Fitting a minibinder to a YbgC/FadM family thioesterase

How can one small protein cover a surface that mixes oily side chains, aromatic rings and charged groups? It has to shelter the nonpolar parts from water while giving any polar group it buries a new partner. That is the problem at this site, which spans strands, loops and a helix on a YbgC/FadM family acyl-CoA thioesterase from Thermodesulfobacteriota.

The target sequence: MVRTPYRVIYGDTDCGGVMYYGNYLRLFEIGRTEWIRRVGIAYKEIEERFEVILPVVEVFAKYKSPAFYDDLLEIETQLTEAKPLKLRFDYRIFREGNLLVQGYTVHVPIGKDMKAKRLPVELYELLKNHTTALSSER

The starting binder, 68 residues long: QPPIPYSELLNEDGELDEGTDFRQVEFEVTLTGADPDSEYDKEQGREVLRVLSELNPGFNFSVRLVRQ

Co-folded model of the target and the binder:
């Protein structure tokens, strides 16, 4: 699990200072990118070294309370499922310990030929060793 | 060739098979609890589309607003 701080800026919000729904998906990306870096590999290295991209094929977000301009958020990111053709990341976004948004993204590894490709073994084992099962916390 | 919705690529178990072709895929997004006649909710939909395009460069997306 990785916690990433984020300060809401004007560019994230409508004219009333309320964060746009779509911008929470960008916060998921920020958290996921930092998570991957902390396990020892950058997203860029995955693409260049293993010749795979990891497009998002499914997104879920439940918006419980809005974020506002100048809020300091905490993005909590976990890899909750790792299979050779499927990765799932789960996210929770907090303001001062209060849960604002929760959701997940699902990813499929795609090769240079634009076809679904099993994760290379080295990458798969790295990710699998850092997978957090949701039930393991309770 | 028309775009293929992502959901049509899934097998009987709801999963992808190795070698599934993504060259013509369109990702479908539904914003539930949104009013298609609301300018504010339409603006939210456009922002969702913009962000999804950033997440999946080179892929096609569509967004639908659906009341529930």
């Amino acid at each position: 699990m990785v916690r990433t701080p984020y300060r809401v800026i004007y560019g994230d919000t409508d004219c009333g200072g309320v964060m746009y729904y779509g911008n929470y998906l960008r916060l998921f990306e920020i958290g996921r990118t930092e998570w991957i870096r902390r396990v020892g590999i950058a997203y860029k290295e995955i693409e260049e070294r293993f010749e795979v991209i990891l497009p998002v094929v499914e997104v879920f977000a439940k918006y419980k309370s809005p974020a506002f301009y100048d809020d300091l958020l905490e993005i909590e990111t976990q890899l909750t499922e790792a299979k050779p053709l499927k990765l799932r990341f789960d996210y929770r976004i907090f303001r001062e310990g209060n849960l604002l948004v929760q959701g997940y993204t699902v990813h499929v590894p795609i090769g240079k030929d634009m076809k679904a490709k099993r994760l290379p073994v080295e990458l798969y084992e790295l990710l699998k060793n850092h997978t957090t099962a949701l039930s393991s916390e309770r | 060739q028309p775009p293929i919705p992502y959901s049509e690529l899934l097998n009987e178990d709801g999963e992808l098979d190795e070698g599934t072709d993504f060259r013509q895929v369109e990702f479908e997004v539904t914003l539930t609890g949104a009013d298609p006649d609301s300018e504010y909710d339409k603006e939210q939909g456009r922002e969702v589309l913009r962000v999804l395009s950033e997440l999946n460069p080179g892929f096609n997306f569509s967004v639908r607003l659906v009341r529930q």

All structures and binding outcomes here are computed predictions, with nothing measured. Each round makes a change to the best design so far, called the reference, and compares the two.

In round 1, what does D17P do to a binder loop where the aspartate only grazes target L85 and A116?

Result: The ranking holds level, so D17 stays. Proline keeps a faint touch on A116. The loop seems to tolerate both a stiffer backbone and the loss of this charge.

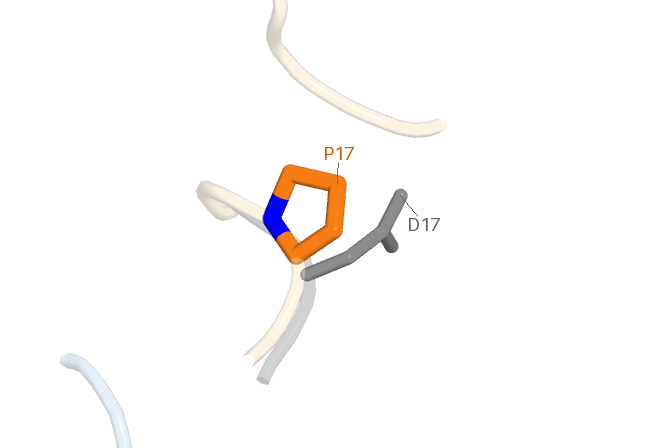
D17P, with the old side chain gray and the new one orange; target residues, blue in these close-ups, are too distant to appear here. Here and below, any dashes link polar atoms that lie close in one sampled model; the discussion ignores those that don't recur across predictions.

Round 2 moves to the binder's helix, where E54 lightly brushes target R26. How does E54M fare?

Result: It ranks about the same and is set aside. Methionine finds no lasting partner on the target, so its nonpolar surface probably goes unused.

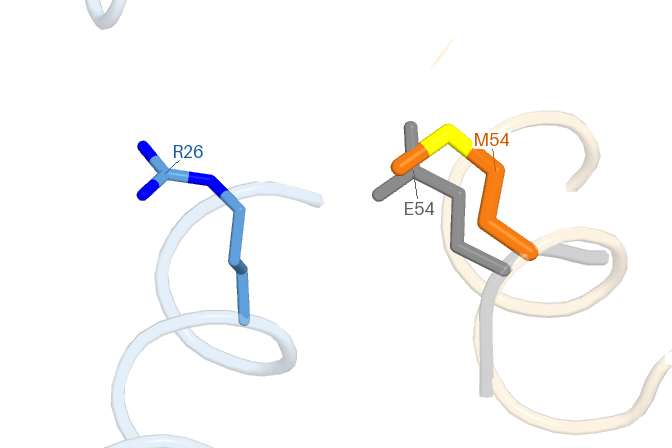
E54M beside target R26.

Binder loop residue F59 rests against target I53, P55 and M114. What happens with F59L in round 3?

Result: Little separates it from the reference, which keeps F59. Leucine reaches P55 and M114 but not I53, suggesting that a smaller hydrophobic side chain covers enough of this patch.

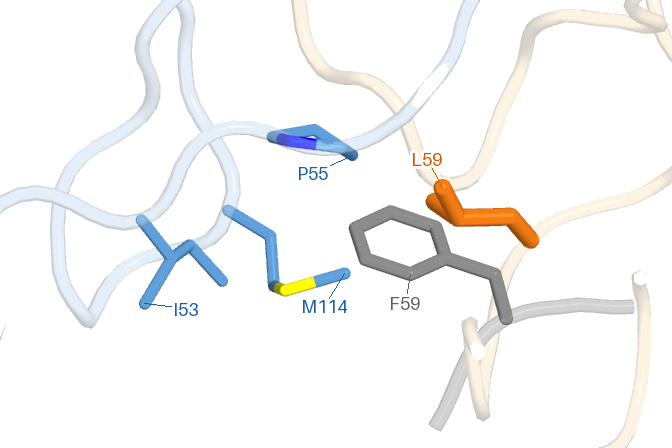
F59L with target I53, P55 and M114.

G33, in the binder's first strand, has no steady contact with the target. Does G33V matter in round 4?

Result: The variant ranks better and becomes the reference. Valine makes no stable target contact either, although binder E18 gains a salt bridge to target R118. The local contacts do not explain the gain. One possibility is that valine, whose branched side chain favors an extended backbone, steadies a strand that glycine leaves flexible.

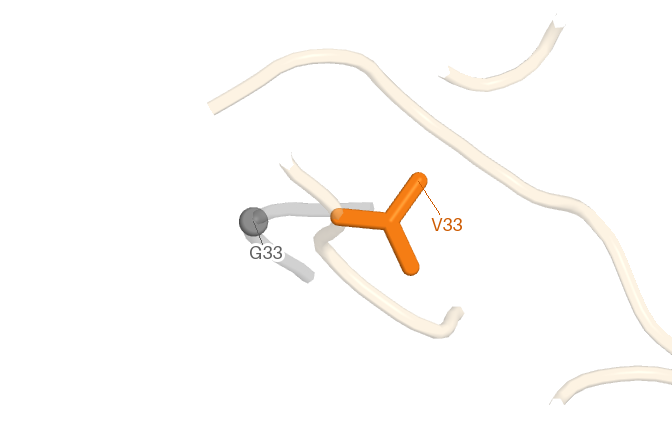
G33V, with no target residue near enough to draw.

On the binder's helix, Q44 lies against target Y20 and Y21 and hydrogen-bonds to the backbone of Y21. What comes of Q44Y in round 5?

Result: It ranks far worse, and Q44 remains. Tyrosine still touches Y21 but loses the backbone bond and the Y20 contact. Binder Y40 and E43 also lose contacts with target D14 and Y20, respectively. Glutamine's slim, flexible amide probably reaches a backbone group that a bulky ring cannot.

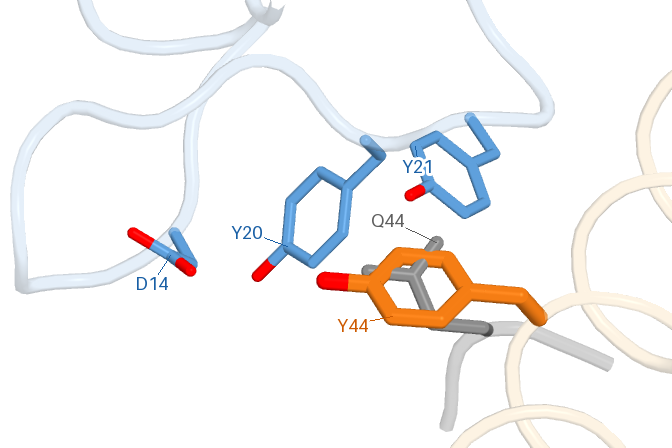
Q44Y with target D14, Y20 and Y21.

A helical turn away, binder Y40 hydrogen-bonds to target D14. Where does Y40N land in round 6?

Result: This design ranks worse and is dropped. Asparagine has no sustained target contact, and binder E43 and E47 no longer lean on target Y20. The shorter side chain likely cannot span the gap, leaving this end of the helix less well seated.

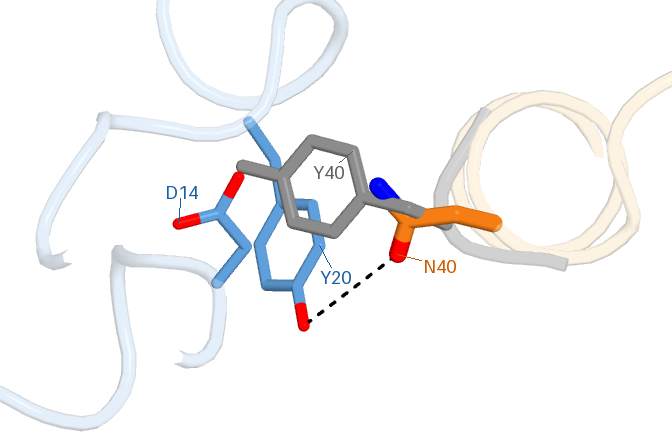
Y40N with target D14 and Y20, the old binder overlaid on the new pose.

Round 7 returns to binder F59, which now touches target P55 and M114. What is the effect of adding a hydroxyl through F59Y?

Result: There is no clear difference, and the reference stands. Tyrosine keeps both partners, as leucine does. Elsewhere, binder E28 gains a backbone bond to target V59 while the helix loses contacts, including Y40's bond to target D14. These shifts may offset each other.

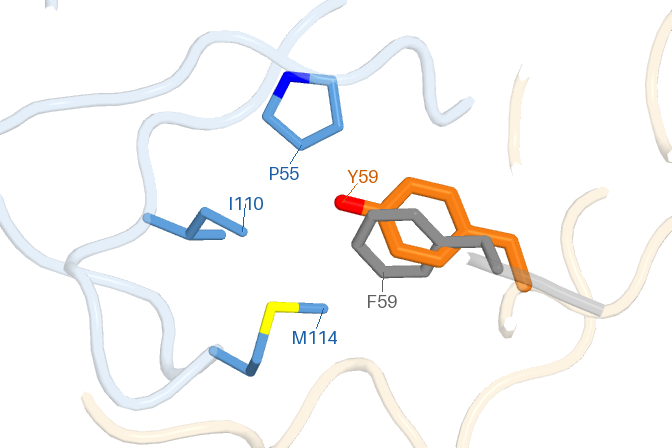
F59Y with target P55, I110 and M114.

In the current reference, binder E54 forms a salt bridge with target R26. How does the design respond to E54S in round 8?

Result: Its rank hardly moves, so E54 is retained. Serine does not engage the target, but binder R50 also stops sitting near the like-charged R26. Lost attraction may be balanced by lost repulsion, or, as methionine also suggests, this position may simply contribute little.

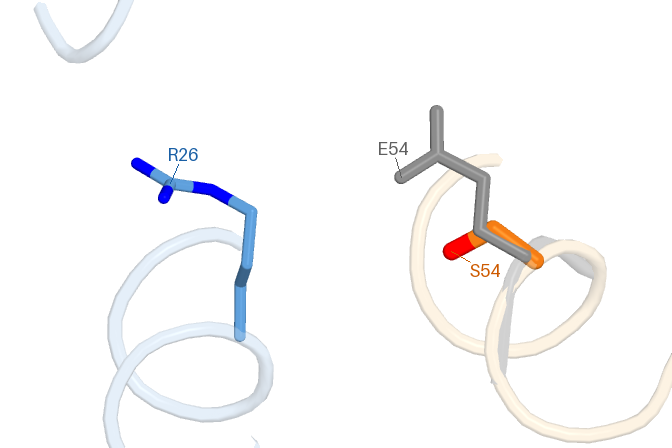
E54S beside target R26.

Binder T32 sits in the first strand without a consistent target partner. What follows from T32V in round 9?

Result: The design ranks far better and takes over as the reference, with G33V carried along. V32 nestles against target F60 and K62, and its backbone hydrogen-bonds to those of A61 and Y63. Binder E28 and T30 gain backbone bonds to target V59, which binder V29 now touches too.

In effect, binder and target strands pair up. Valine has nearly the shape of threonine, with a methyl in place of the hydroxyl. That likely makes it easier to bury against a phenyl ring and the hydrocarbon stem of a lysine, letting the backbones come close enough to bond.

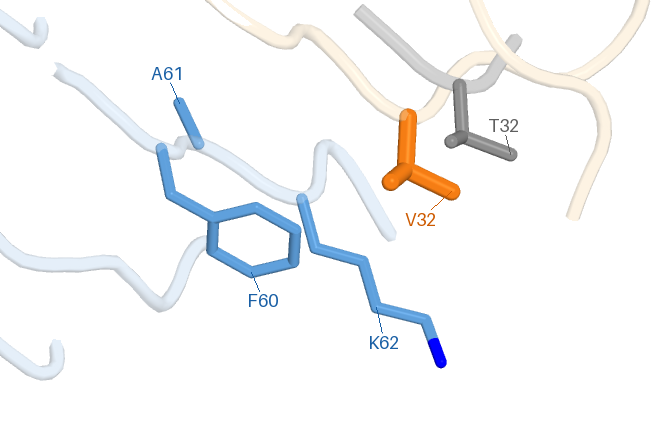
T32V with target F60, A61 and K62, the old binder overlaid on the new pose.

From the binder's helix, L52 meets target L25 and V59. What does round 10 show for L52F?

Result: The two designs rank roughly alike, and L52 stays. Phenylalanine touches the same partners, while neighboring binder V48 and V51 lose some contacts and others form elsewhere. The ring appears to fit without adding a net benefit.

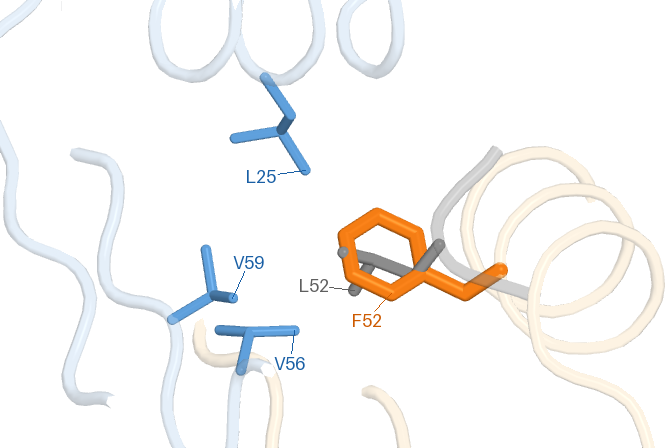
L52F with target L25, V56 and V59.

Binder strand residue E28 bonds to target V59, backbone to backbone. Does E28H shift the ranking in round 11?

Result: It is essentially a tie, so the change is not kept. Histidine preserves that bond and adds a backbone bond to target V57, while binder F22 loses touch with V57. Because the pairing uses main-chain atoms, the side chain may matter little.

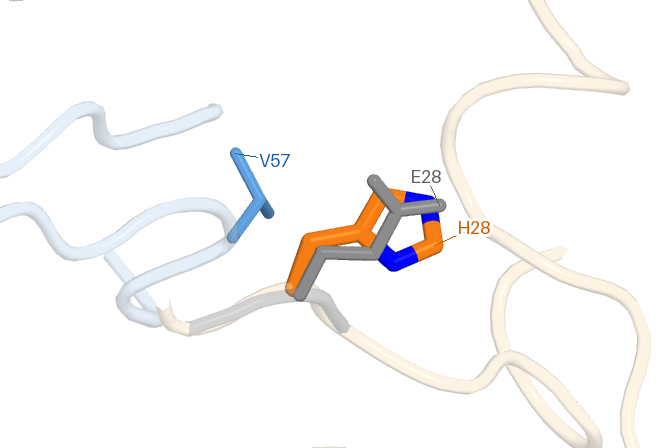
E28H beside target V57.

Round 12 starts from the same E28 and its backbone bond to target V59. What about the shorter acid, E28D?

Result: The rank is again about level, leaving E28 in place. Aspartate shows the same gain and loss as histidine. Similar outcomes from such different side chains support the idea that this position works through its backbone.

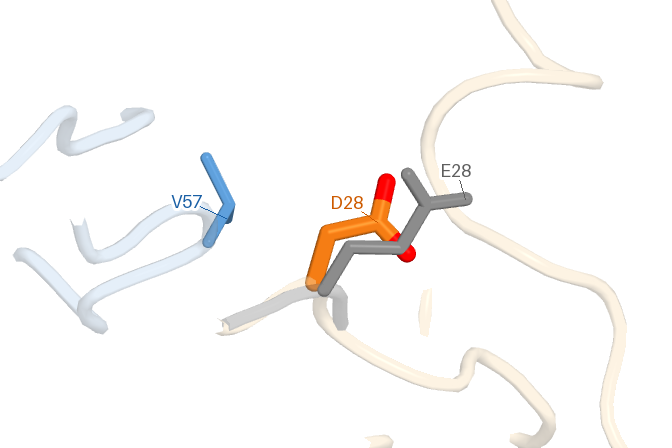
E28D beside target V57.

Binder loop residue E18 lies along target R118 and forms a salt bridge with it. How does E18Y compare in round 13?

Result: It ranks worse, so glutamate stays. Tyrosine contacts target K117 instead, giving up R118. A neutral ring is probably a poor substitute for a negative charge beside this positively charged loop.

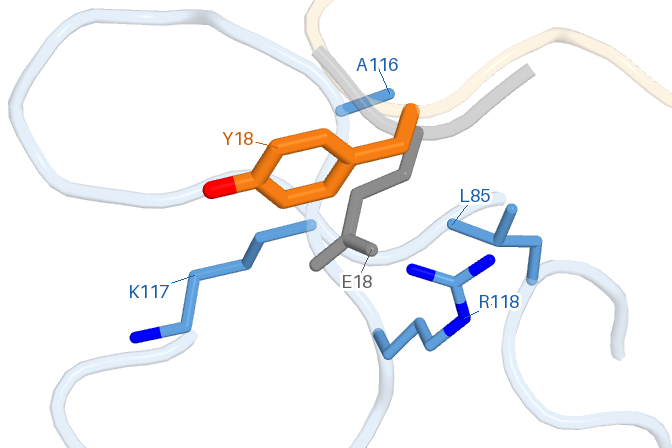
E18Y with target L85, A116, K117 and R118.

In the same binder loop, F22 sits against target V57, V108 and I110, with a backbone bond to M114. What does F22L bring in round 14?

Result: Leucine ranks better and joins the reference. It keeps V108, I110 and the M114 bond, and trades V57 for target A116. Binder Y6 gains contact with target V106, and binder D13 gains a hydrogen bond to target K83, whose salt bridge with binder E15 gives way to simple contact. The smaller side chain may let the loop settle more comfortably, though no single contact can be credited.

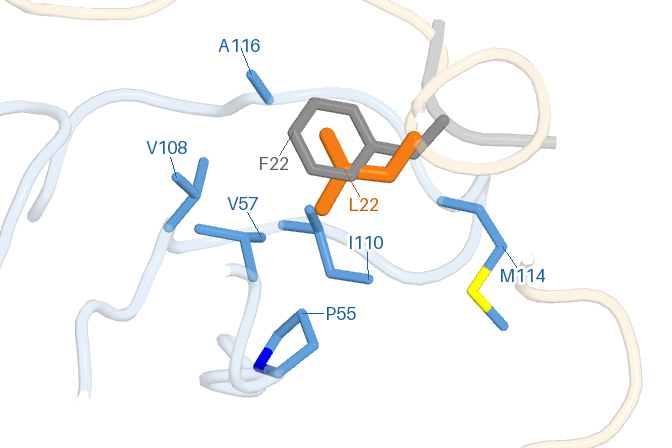
F22L with target P55, V57, V108, I110, M114 and A116.

D41, on the binder's helix, touches target Y21 and hydrogen-bonds to it. In round 15, what does lengthening it through D41E do?

Result: The ranking is much the same, and D41 is kept. Glutamate makes the same interactions, and binder E47 gains a bond to the backbone of target G22. Either acid seems able to reach the tyrosine.

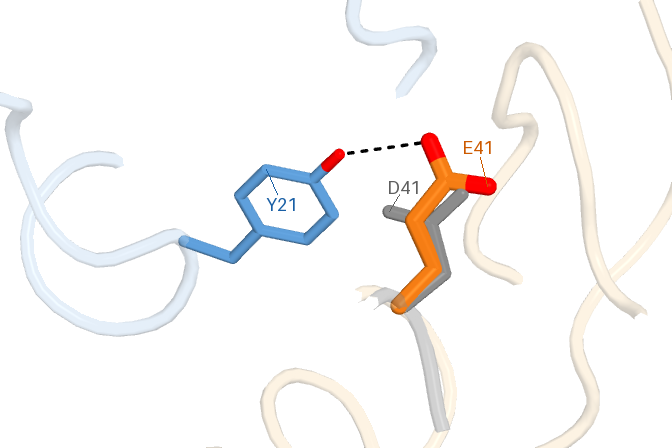
D41E beside target Y21.

Binder strand residue V33 now touches target Y21. How does V33F turn out in round 16?

Result: The variant ranks worse, and valine stays. Phenylalanine reaches target Y63 as well as Y21, but Y21 loses its contact with binder Y40 and its hydrogen bond with binder D41. Binder Q68 also loses its bond to the Y63 backbone. The ring likely crowds its neighbors, whereas valine may brace the strand better than glycine without taking up too much room.

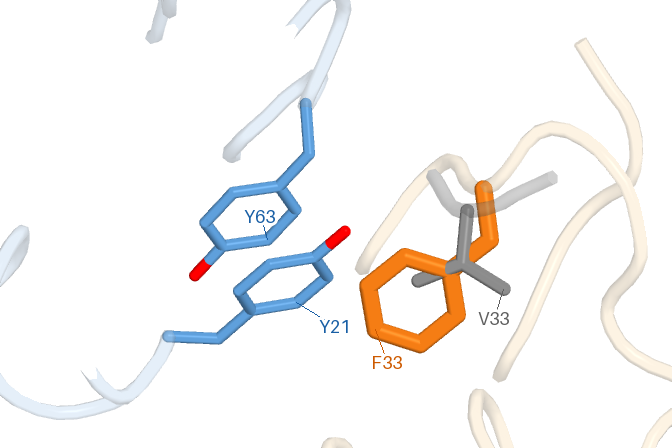
V33F with target Y21 and Y63.

The best design overall is F22L+T32V+G33V. It ranks far better than the start, and its interface is predicted with confidence.

Its sequence: QPPIPYSELLNEDGELDEGTDLRQVEFEVTLVVADPDSEYDKEQGREVLRVLSELNPGFNFSVRLVRQ

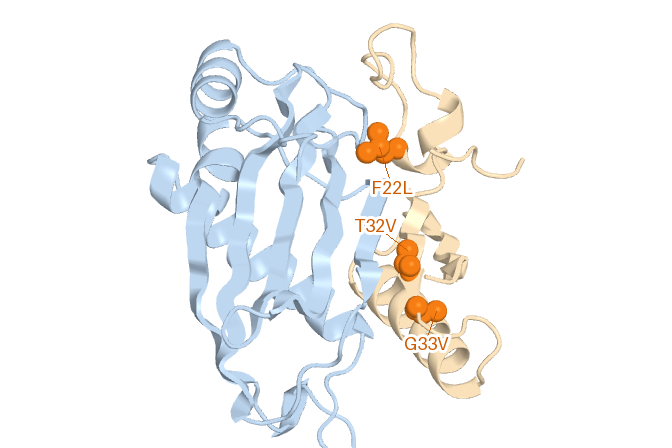
The whole final complex, with the target pale blue, the binder pale orange and the side chains of F22L+T32V+G33V as orange spheres.

So what does this target want from a binder? The predictions favor a strand that pairs with the target backbone from V57 to Y63, through binder positions 28, 30 and 32. Valine is strongly preferred to threonine at 32, beside target F60 and K62, and to both glycine and phenylalanine at 33. Position 28 accepts either acid or histidine.

In the binder's loop, they favor a medium-sized hydrophobic residue at 22, against target V108, I110 and A116, and an acid at 18 near target R118. Backbone bonds from binder G19, T20 and L22 tie this loop to target A116 and M114. On the helix, they favor glutamine at 44 and tyrosine at 40, which gather around target Y21 along with an acid at 41. Y40's value probably goes beyond its early bond to target D14, since the best design lacks that bond.

Binder positions 52 and 59 tolerate the hydrophobic alternatives tried, and the changes at 17 and 54 make little difference. For predicted binding, the things to avoid are bulky rings at 18, 33 and 44, and a short polar side chain at 40.